User: What is the target, and where does the binder sit?

Model: It is a PaaI family thioesterase from Micrococcus, possibly just one domain. A nanobody is modelled against its strands, a neighboring helix and nearby loops. All structures and binding effects here are computed rather than measured, so they may be mistaken.

User: These are the starting sequences, each numbered sequentially rather than by an antibody scheme.

Target: RAPPPAVTAAVAPGARFAPKPELANPSGAVHGGAMTLRAVVAAQAAMPDRELYDVQAVRVVFTRPGHGEMVALTRVRHAGRSLRLVDVDLVPVGEDGAPIAEKPMVQVQVTFRAAR

Nanobody: QVQLVESGGGVVQTGDSLMLSCTVSGHIFNNFGKGWFRQTPRKQREFVAAINAFGEAIIYGNSVKGRFTVSRDNAKNMVYLRMNSLKPEDTAVYFCAVSPYYNYVSRKEEFYEYWGQGTQVTVSS

Folding the sequences together gives this model.
Amino acid sequence: RAPPPAVTAAVAPGARFAPKPELANPSGAVHGGAMTLRAVVAAQAAMPDRELYDVQAVRVVFTRPGHGEMVALTRVRHAGRSLRLVDVDLVPVGEDGAPIAEKPMVQVQVTFRAAR
Amino acid sequence: QVQLVESGGGVVQTGDSLMLSCTVSGHIFNNFGKGWFRQTPRKQREFVAAINAFGEAIIYGNSVKGRFTVSRDNAKNMVYLRMNSLKPEDTAVYFCAVSPYYNYVSRKEEFYEYWGQGTQVTVSS
């Protein structure tokens, strides 16, 4: 029997979600607004001091229709005192639960500005 | 600037254990994911292990799974690699690396932006 395939990636449990059926059209594609909101939530969760910052801007690019279970891959691009830039890619998962990072469905950049 | 320093390398015998440590300067990255890679003179750099910001996602390279354990202590800004049942094939320079991704770990080198200088581990037969 062939050896099991090597594990290439893993995500924290809080990074994945399965959208509710009512957030999808009849073909199963999830509405862009729902994906955007989930990505913003993921960006906020990546900031341990998020209460000190307000969301100033959200930039969204829809690259593929969203179906099924998704993972929010969250990258902090810049973390200064007055501004934070956090990128979130919503990606599908493969059969082993690993994210397919090269096939984003939505790419979101969230700009946070210091509340004080 | 982010600086990563590995420590704990040395010369040991087949079957021994070692623990490597990785410290990170620059507090912005103390909650970020870390990876361990190793390099021998004859081979491309090989993935060893990775752990995300809070230890919720962990992966190992196939050659070390079951023998090596990665862990972290965020209060001390430390990531550890405990290496048990060492073999001559584990001889390499071991590098710690940091990823800007918060909730995701990968074996792919392009997900790591900052790298340490490495620490030598030599396992004698």
């Amino acid at each position: 029997r062939a050896p099991p395939p090597a594990v290439t990636a893993a995500v924290a449990p809080g990074a994945r979600f399965a959208p509710k059926p009512e957030l999808a059209n009849p073909s199963g594609a999830v509405h862009g607004g729902a994906m955007t909101l989930r990505a913003v939530v993921a960006a906020q969760a990546a900031m341990p001091d998020r209460e000190l910052y307000d969301v100033q801007a959200v930039r969204v690019v829809f690259t593929r229709p969203g179906h099924g279970e998704m993972v929010a891959l969250t990258r902090v691009r810049h973390a200064g005192r007055s501004l934070r830039l956090v990128d979130v890619d919503l990606v599908p998962v493969g059969e082993d639960g690993a994210p397919i990072a090269e096939k984003p469905m939505v790419q979101v950049q969230v700009t946070f500005r210091a509340a004080r | 600037q982010v600086q990563l320093v590995e420590s704990g390398g040395g010369v040991v015998q087949t079957g021994d254990s070692l623990m490597l440590s990785c410290t990170v300067s620059g507090h912005i990255f103390n909650n970020f994911g870390k990876g361990w890679f190793r390099q021998t003179p004859r081979k491309q750099r090989e993935f060893v292990a990775a752990i995300n910001a809070f230890g919720e996602a962990i992966i190992y390279g196939n050659s070390v799974k079951g023998r090596f354990t990665v862990s972290r202590d965020n209060a001390k800004n430390m990531v550890y690699l405990r290496m048990n049942s060492l073999k001559p094939e584990d001889t390499a320079v071991y590098f710690c690396a940091v990823s800007p991704y918060y909730n995701y770990v990968s074996r792919k080198e392009e997900f790591y932006e900052y790298w340490g200088q490495g620490t030598q581990v030599t396992v004698s037969s």

The first step is P100→E in CDR3. The proline rests against target R75 and forms a backbone hydrogen bond with V76. What happens?

Model: The ranking is essentially unchanged, so the starting design stays. E100 only grazes those residues, and the salt bridge from binder E113 to target R75 disappears. An acid near that arginine brings no evident benefit.

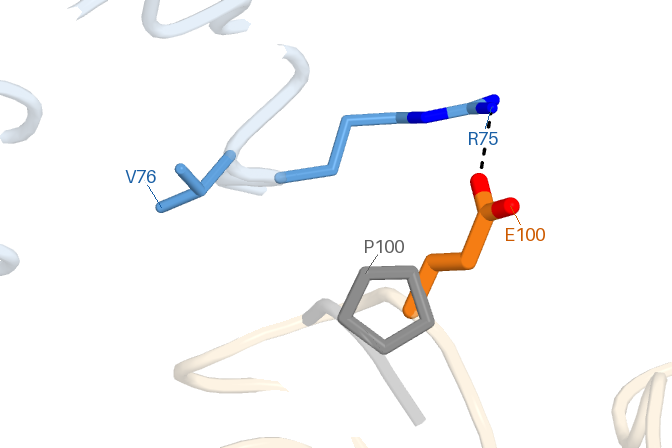
P100→E beside target R75 and V76, with the old side chain gray, the new one orange and target residues blue. The close-ups each come from a single predicted structure, whose polar contacts are dashed; some don't hold up in repeat predictions, and the text doesn't count them.

User: Binder N103, in CDR3, touches target A15 and hydrogen-bonds to the backbones of A12, A72 and T74, plus the T74 side chain. What about N103→L?

Model: Computed binding goes down, and the complex cannot be modelled reliably. Leucine is similar in size but lacks the amide, so it probably leaves the target's polar groups without a partner.

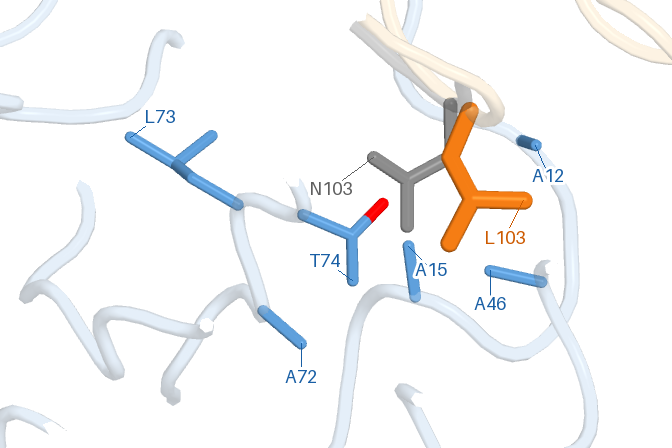
N103→L near target A12, A72 and T74.

User: CDR3's Y101 lies against target R75. How does Y101→N fare?

Model: It ranks lower, with no dependable placement of the nanobody. An aromatic ring offers arginine a broad face to lean on, which asparagine presumably cannot replace.

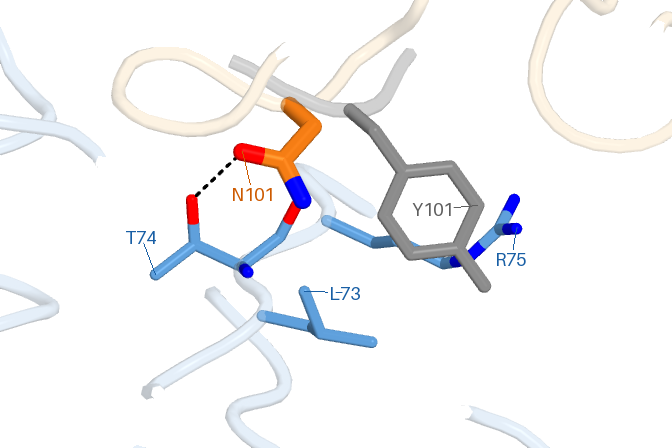
Y101→N beside target L73, T74 and R75.

User: Binder V105 touches target A10, and their backbones hydrogen-bond. What does V105→P do?

Model: The calculation disfavors it and leaves the binding arrangement uncertain. Proline has no backbone NH and restricts the chain, so it may disrupt CDR3's pairing with this strand.

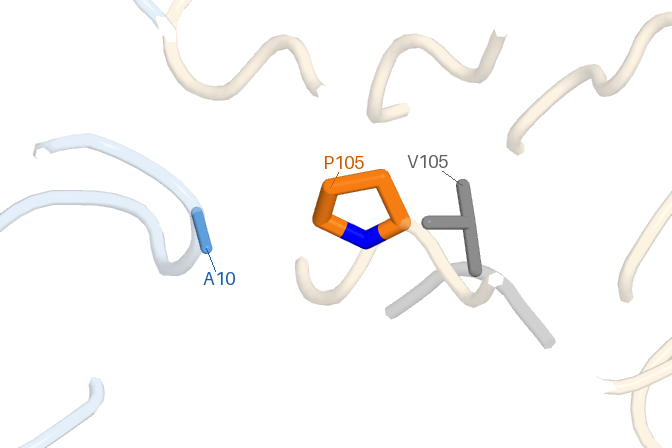
V105→P beside target A10.

User: Binder Y104 sits among target A9, V11, L73 and P99. And Y104→M?

Model: That is a predicted loss, without a trustworthy structure. Methionine is hydrophobic too, but a slender, flexible chain probably fills this patch less well than a ring.

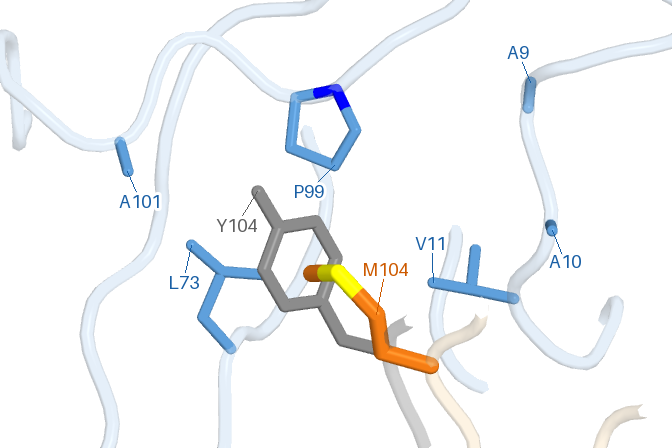
Y104→M among target A9, V11, L73 and P99.

User: Binder Y102 touches the target's helix at A46 and shares a backbone hydrogen bond with T74. What follows from Y102→V?

Model: A large predicted gain makes this the best design so far. V102 keeps both interactions and also nestles against T74. In CDR1, F29 now reaches target P48, V76 and A79, while I28 leaves A79. A compact, strand-friendly side chain may let the nanobody settle more comfortably.

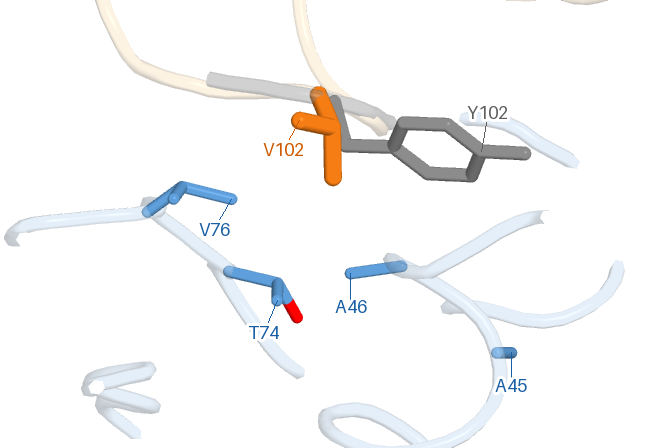
Y102→V near target A46 and T74.

User: Building on V102, the next step pairs N103→K with V105→W. The asparagine bonds to target A12, A72 and T74, and the valine pairs with A10.

Model: Computed binding falls sharply, and no reliable complex emerges. Lysine cannot reproduce the amide's bonding, and tryptophan may crowd the strand, but their effects cannot be separated.

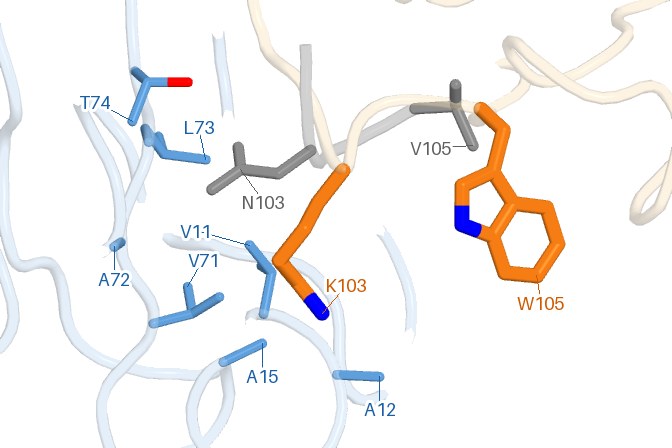
N103→K and V105→W near target V11, A12, A72 and T74.

User: In CDR1, N31 only brushes target P48. What about N31→F?

Model: It ranks higher and is carried forward with V102. F31 covers target V76 and A79 as binder F29 gives up its contacts. Binder I28 now meets V76 and H78, and F54 in CDR2 reaches A46. The ring likely suits this nonpolar patch better than an amide does.

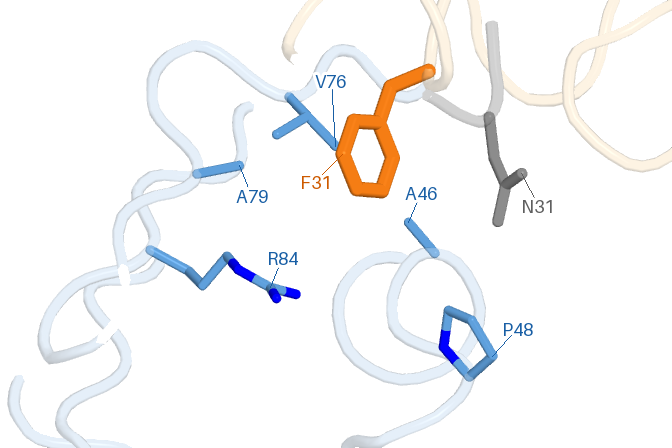
N31→F near target P48, V76 and A79.

User: Next come F32→K in CDR1 and F111→H in CDR3. Neither phenylalanine consistently touches the target at this stage.

Model: The pair is computed to be favorable, and both join the best design so far. H111 hydrogen-bonds to target E102, K32 skims V76, and binder N103 loses touch with A15. The new bond could explain the gain, but neither mutation is tested alone.

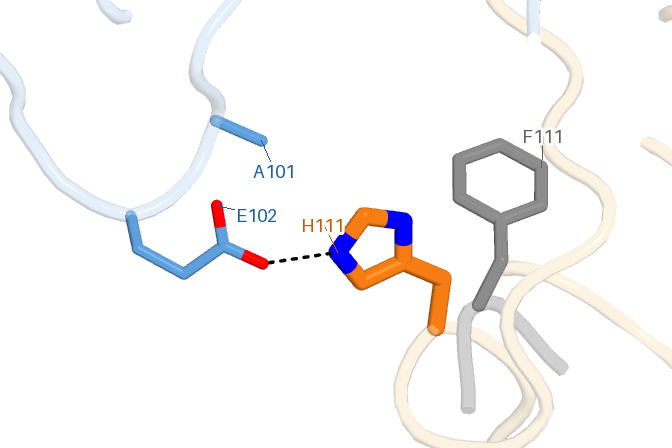
F111→H beside target A101 and E102.

User: What about V102→I with Y104→N? The valine contacts target A46, T74 and R75, and the tyrosine covers A9, V11, L73 and P99.

Model: The predicted loss is large, and the nanobody's position becomes uncertain. Asparagine seems poorly suited to that hydrophobic patch, though isoleucine's extra bulk could also contribute.

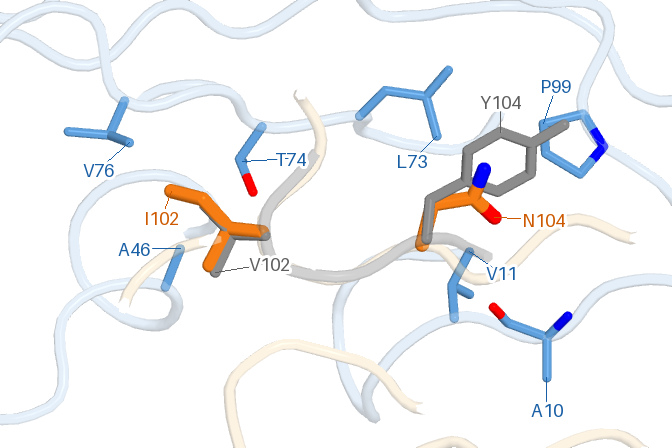
Y104→N and V102→I near target V11, A46, L73 and T74.

User: Another step combines F31→Q and N103→H. The ring covers target V76 and A79, while the amide bonds to A72 and T74.

Model: This ranks far lower. Q31 retains only V76. H103 touches A12, A45 and A46 but loses the asparagine's hydrogen bonds, and CDR2's E56 and A57 let go of target A10 through A12. Either mutation, or both, could be responsible.

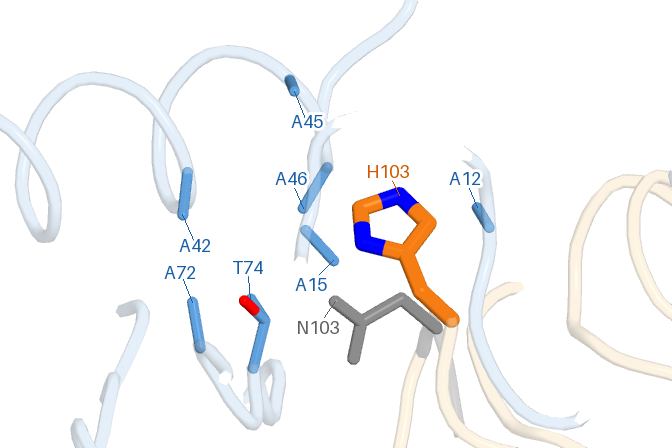
N103→H near target A12, A45, A46 and T74.

User: Binder P100 still rests against target R75. How about P100→V?

Model: Computed binding goes down. Valine keeps that contact and binder F31 gains target P48, but N103 loses its backbone bond to A12, I59 leaves V7, and Y104 leaves A9. A branched side chain here may shift the loop, though the contacts do not explain why glutamate is tolerated earlier.

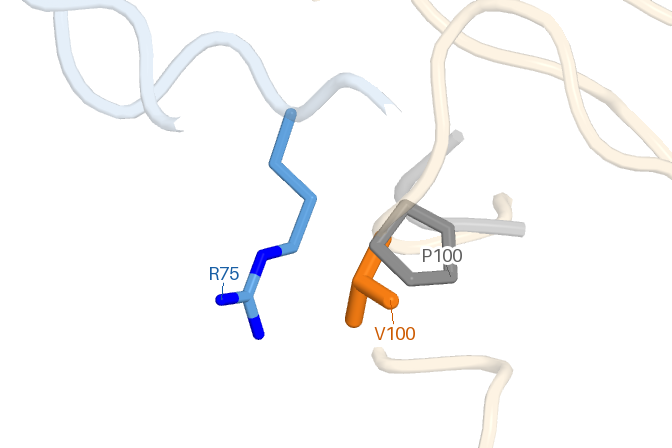
P100→V beside target R75.

User: In CDR2, I59 lies against target V7 and A9. What does I59→V do?

Model: The calculation shows no real preference, so I59 stays. V59 keeps both contacts and adds A10, while binder V105 stops nestling against A10. This position seems to accept either branched hydrophobic residue.

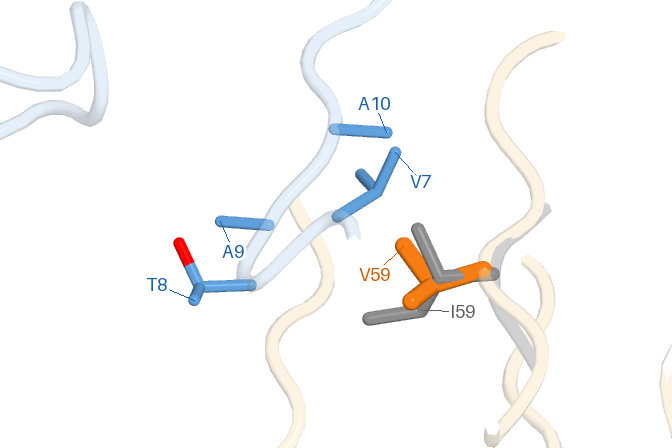
I59→V near target V7, A9 and A10.

User: What happens with N103→L on the best design so far, where the asparagine still bonds to target A12, A72 and T74?

Model: It is strongly disfavored by the calculation. L103 merely grazes A10, the asparagine's bonds vanish, and binder H111 loses its bond to E102. As a lone mutation, it supports the inference that the amide anchors CDR3.

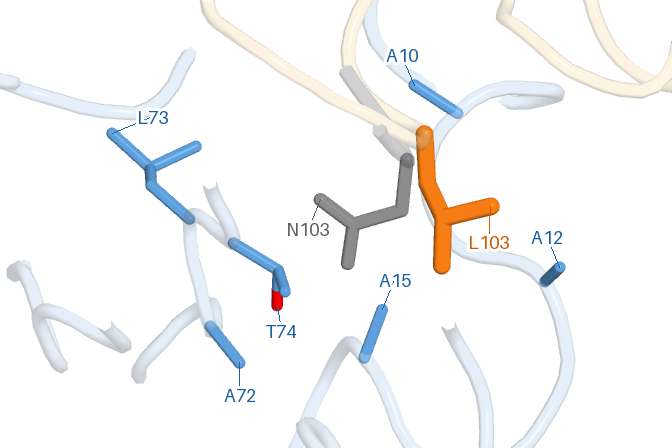
N103→L near target A10, A12, A72 and T74.

User: And N103→F with R107→M? The asparagine makes those same bonds, while CDR3's R107 touches target T8 and hydrogen-bonds to the V7 and T8 backbones.

Model: Together they give a predicted loss. F103 touches A12, P13, A45, A46 and T74 without hydrogen bonding, and M107 finds no lasting contact. Binder I59, Y104 and H111 also lose V7, V11 and E102, respectively. Added nonpolar contact apparently fails to repay the lost bonds, though each mutation's share is unknown.

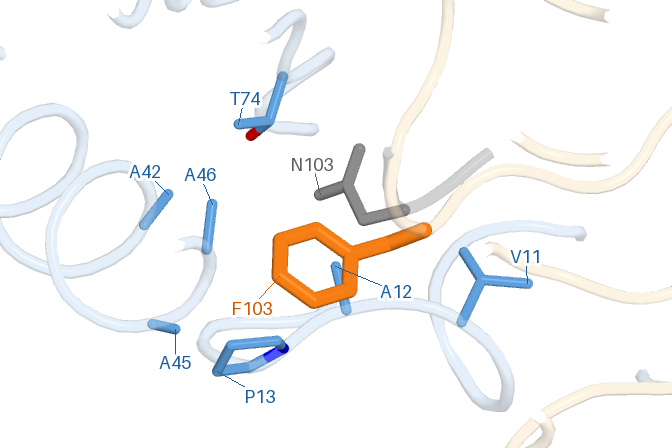
N103→F near target A12, P13, A46 and T74.

User: Binder F31 covers target V76 and A79. What about F31→K alone?

Model: Computed binding drops steeply. K31 makes no stable contact, and binder Y104 trades target V11 for A101. A charged chain probably suits the nonpolar patch poorly, and nearby target R84 may repel it.

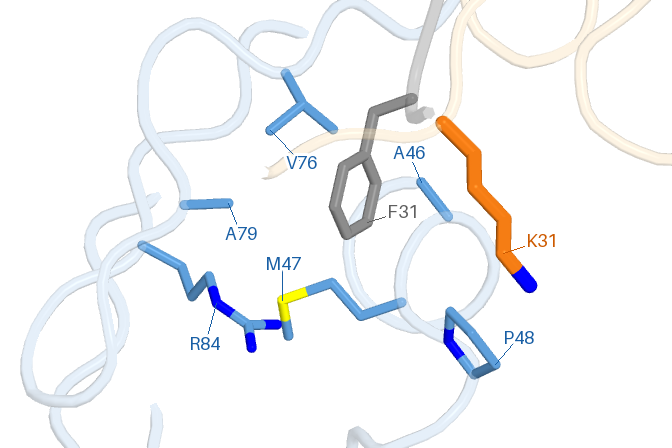
F31→K near target V76, A79 and R84.

User: And F31→Y, replacing that same ring over target V76 and A79?

Model: It ranks about level, so F31 remains. Tyrosine preserves both contacts and adds a hydrogen bond to target R84. The ring appears to be what matters, with the new bond perhaps only offsetting the water it displaces.

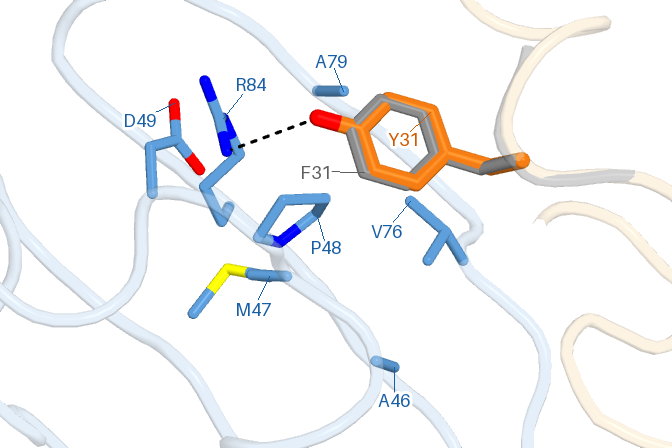
F31→Y near target V76, A79 and R84.

User: Binder Y104 still touches target A9, V11, L73 and P99. How does Y104→I fare?

Model: It is computed to be unfavorable. Isoleucine reaches the same residues, but binder I59 loses V7 and A9, and H111 loses its bond to E102. As with methionine, hydrophobicity alone seems insufficient; tyrosine's shape may help position the surrounding interface.

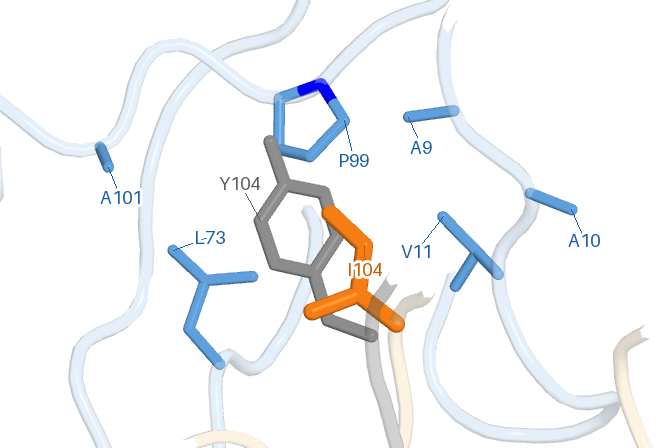
Y104→I among target A9, V11, L73 and P99.

User: Which design is best overall?

Model: The one carrying Y102→V, N31→F, F32→K and F111→H. It ranks far higher than the start, and its interface is predicted with confidence.

Its sequence is: QVQLVESGGGVVQTGDSLMLSCTVSGHIFNFKGKGWFRQTPRKQREFVAAINAFGEAIIYGNSVKGRFTVSRDNAKNMVYLRMNSLKPEDTAVYFCAVSPYVNYVSRKEEHYEYWGQGTQVTVSS

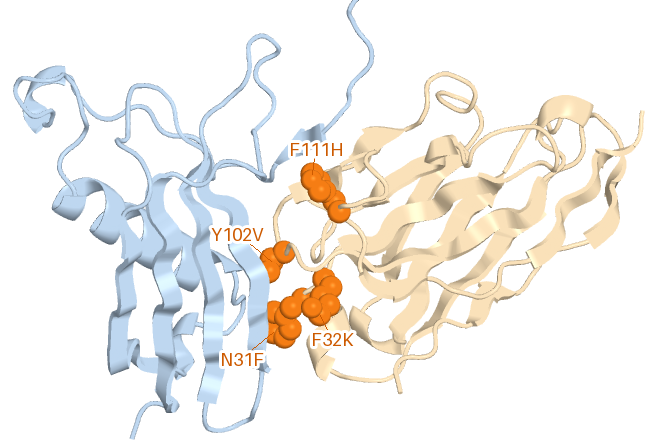
The whole final complex, with the target pale blue, the nanobody pale orange and side chains that differ from the start as orange spheres.

User: What does this target want from a binder?

Model: The predictions favor a CDR3 that hydrogen-bonds to the target's backbone at T74 and between V7 and A12. Within it, they favor compact valine at 102 beside target A46, asparagine at 103 bonding to A72 and T74, and tyrosine at 104 over A9, V11, L73 and P99. Binder P100 and Y101 lie against target R75, while V105 and R107 hold A10 and T8.

Outside CDR3, they favor phenylalanine or tyrosine at 31 over target V76 and A79, and isoleucine or valine at 59. K32 and H111 are supported only as a pair.

The calculations argue against replacing N103, removing the rings at 101 or 104, or placing lysine at 31, valine at 100 or proline at 105.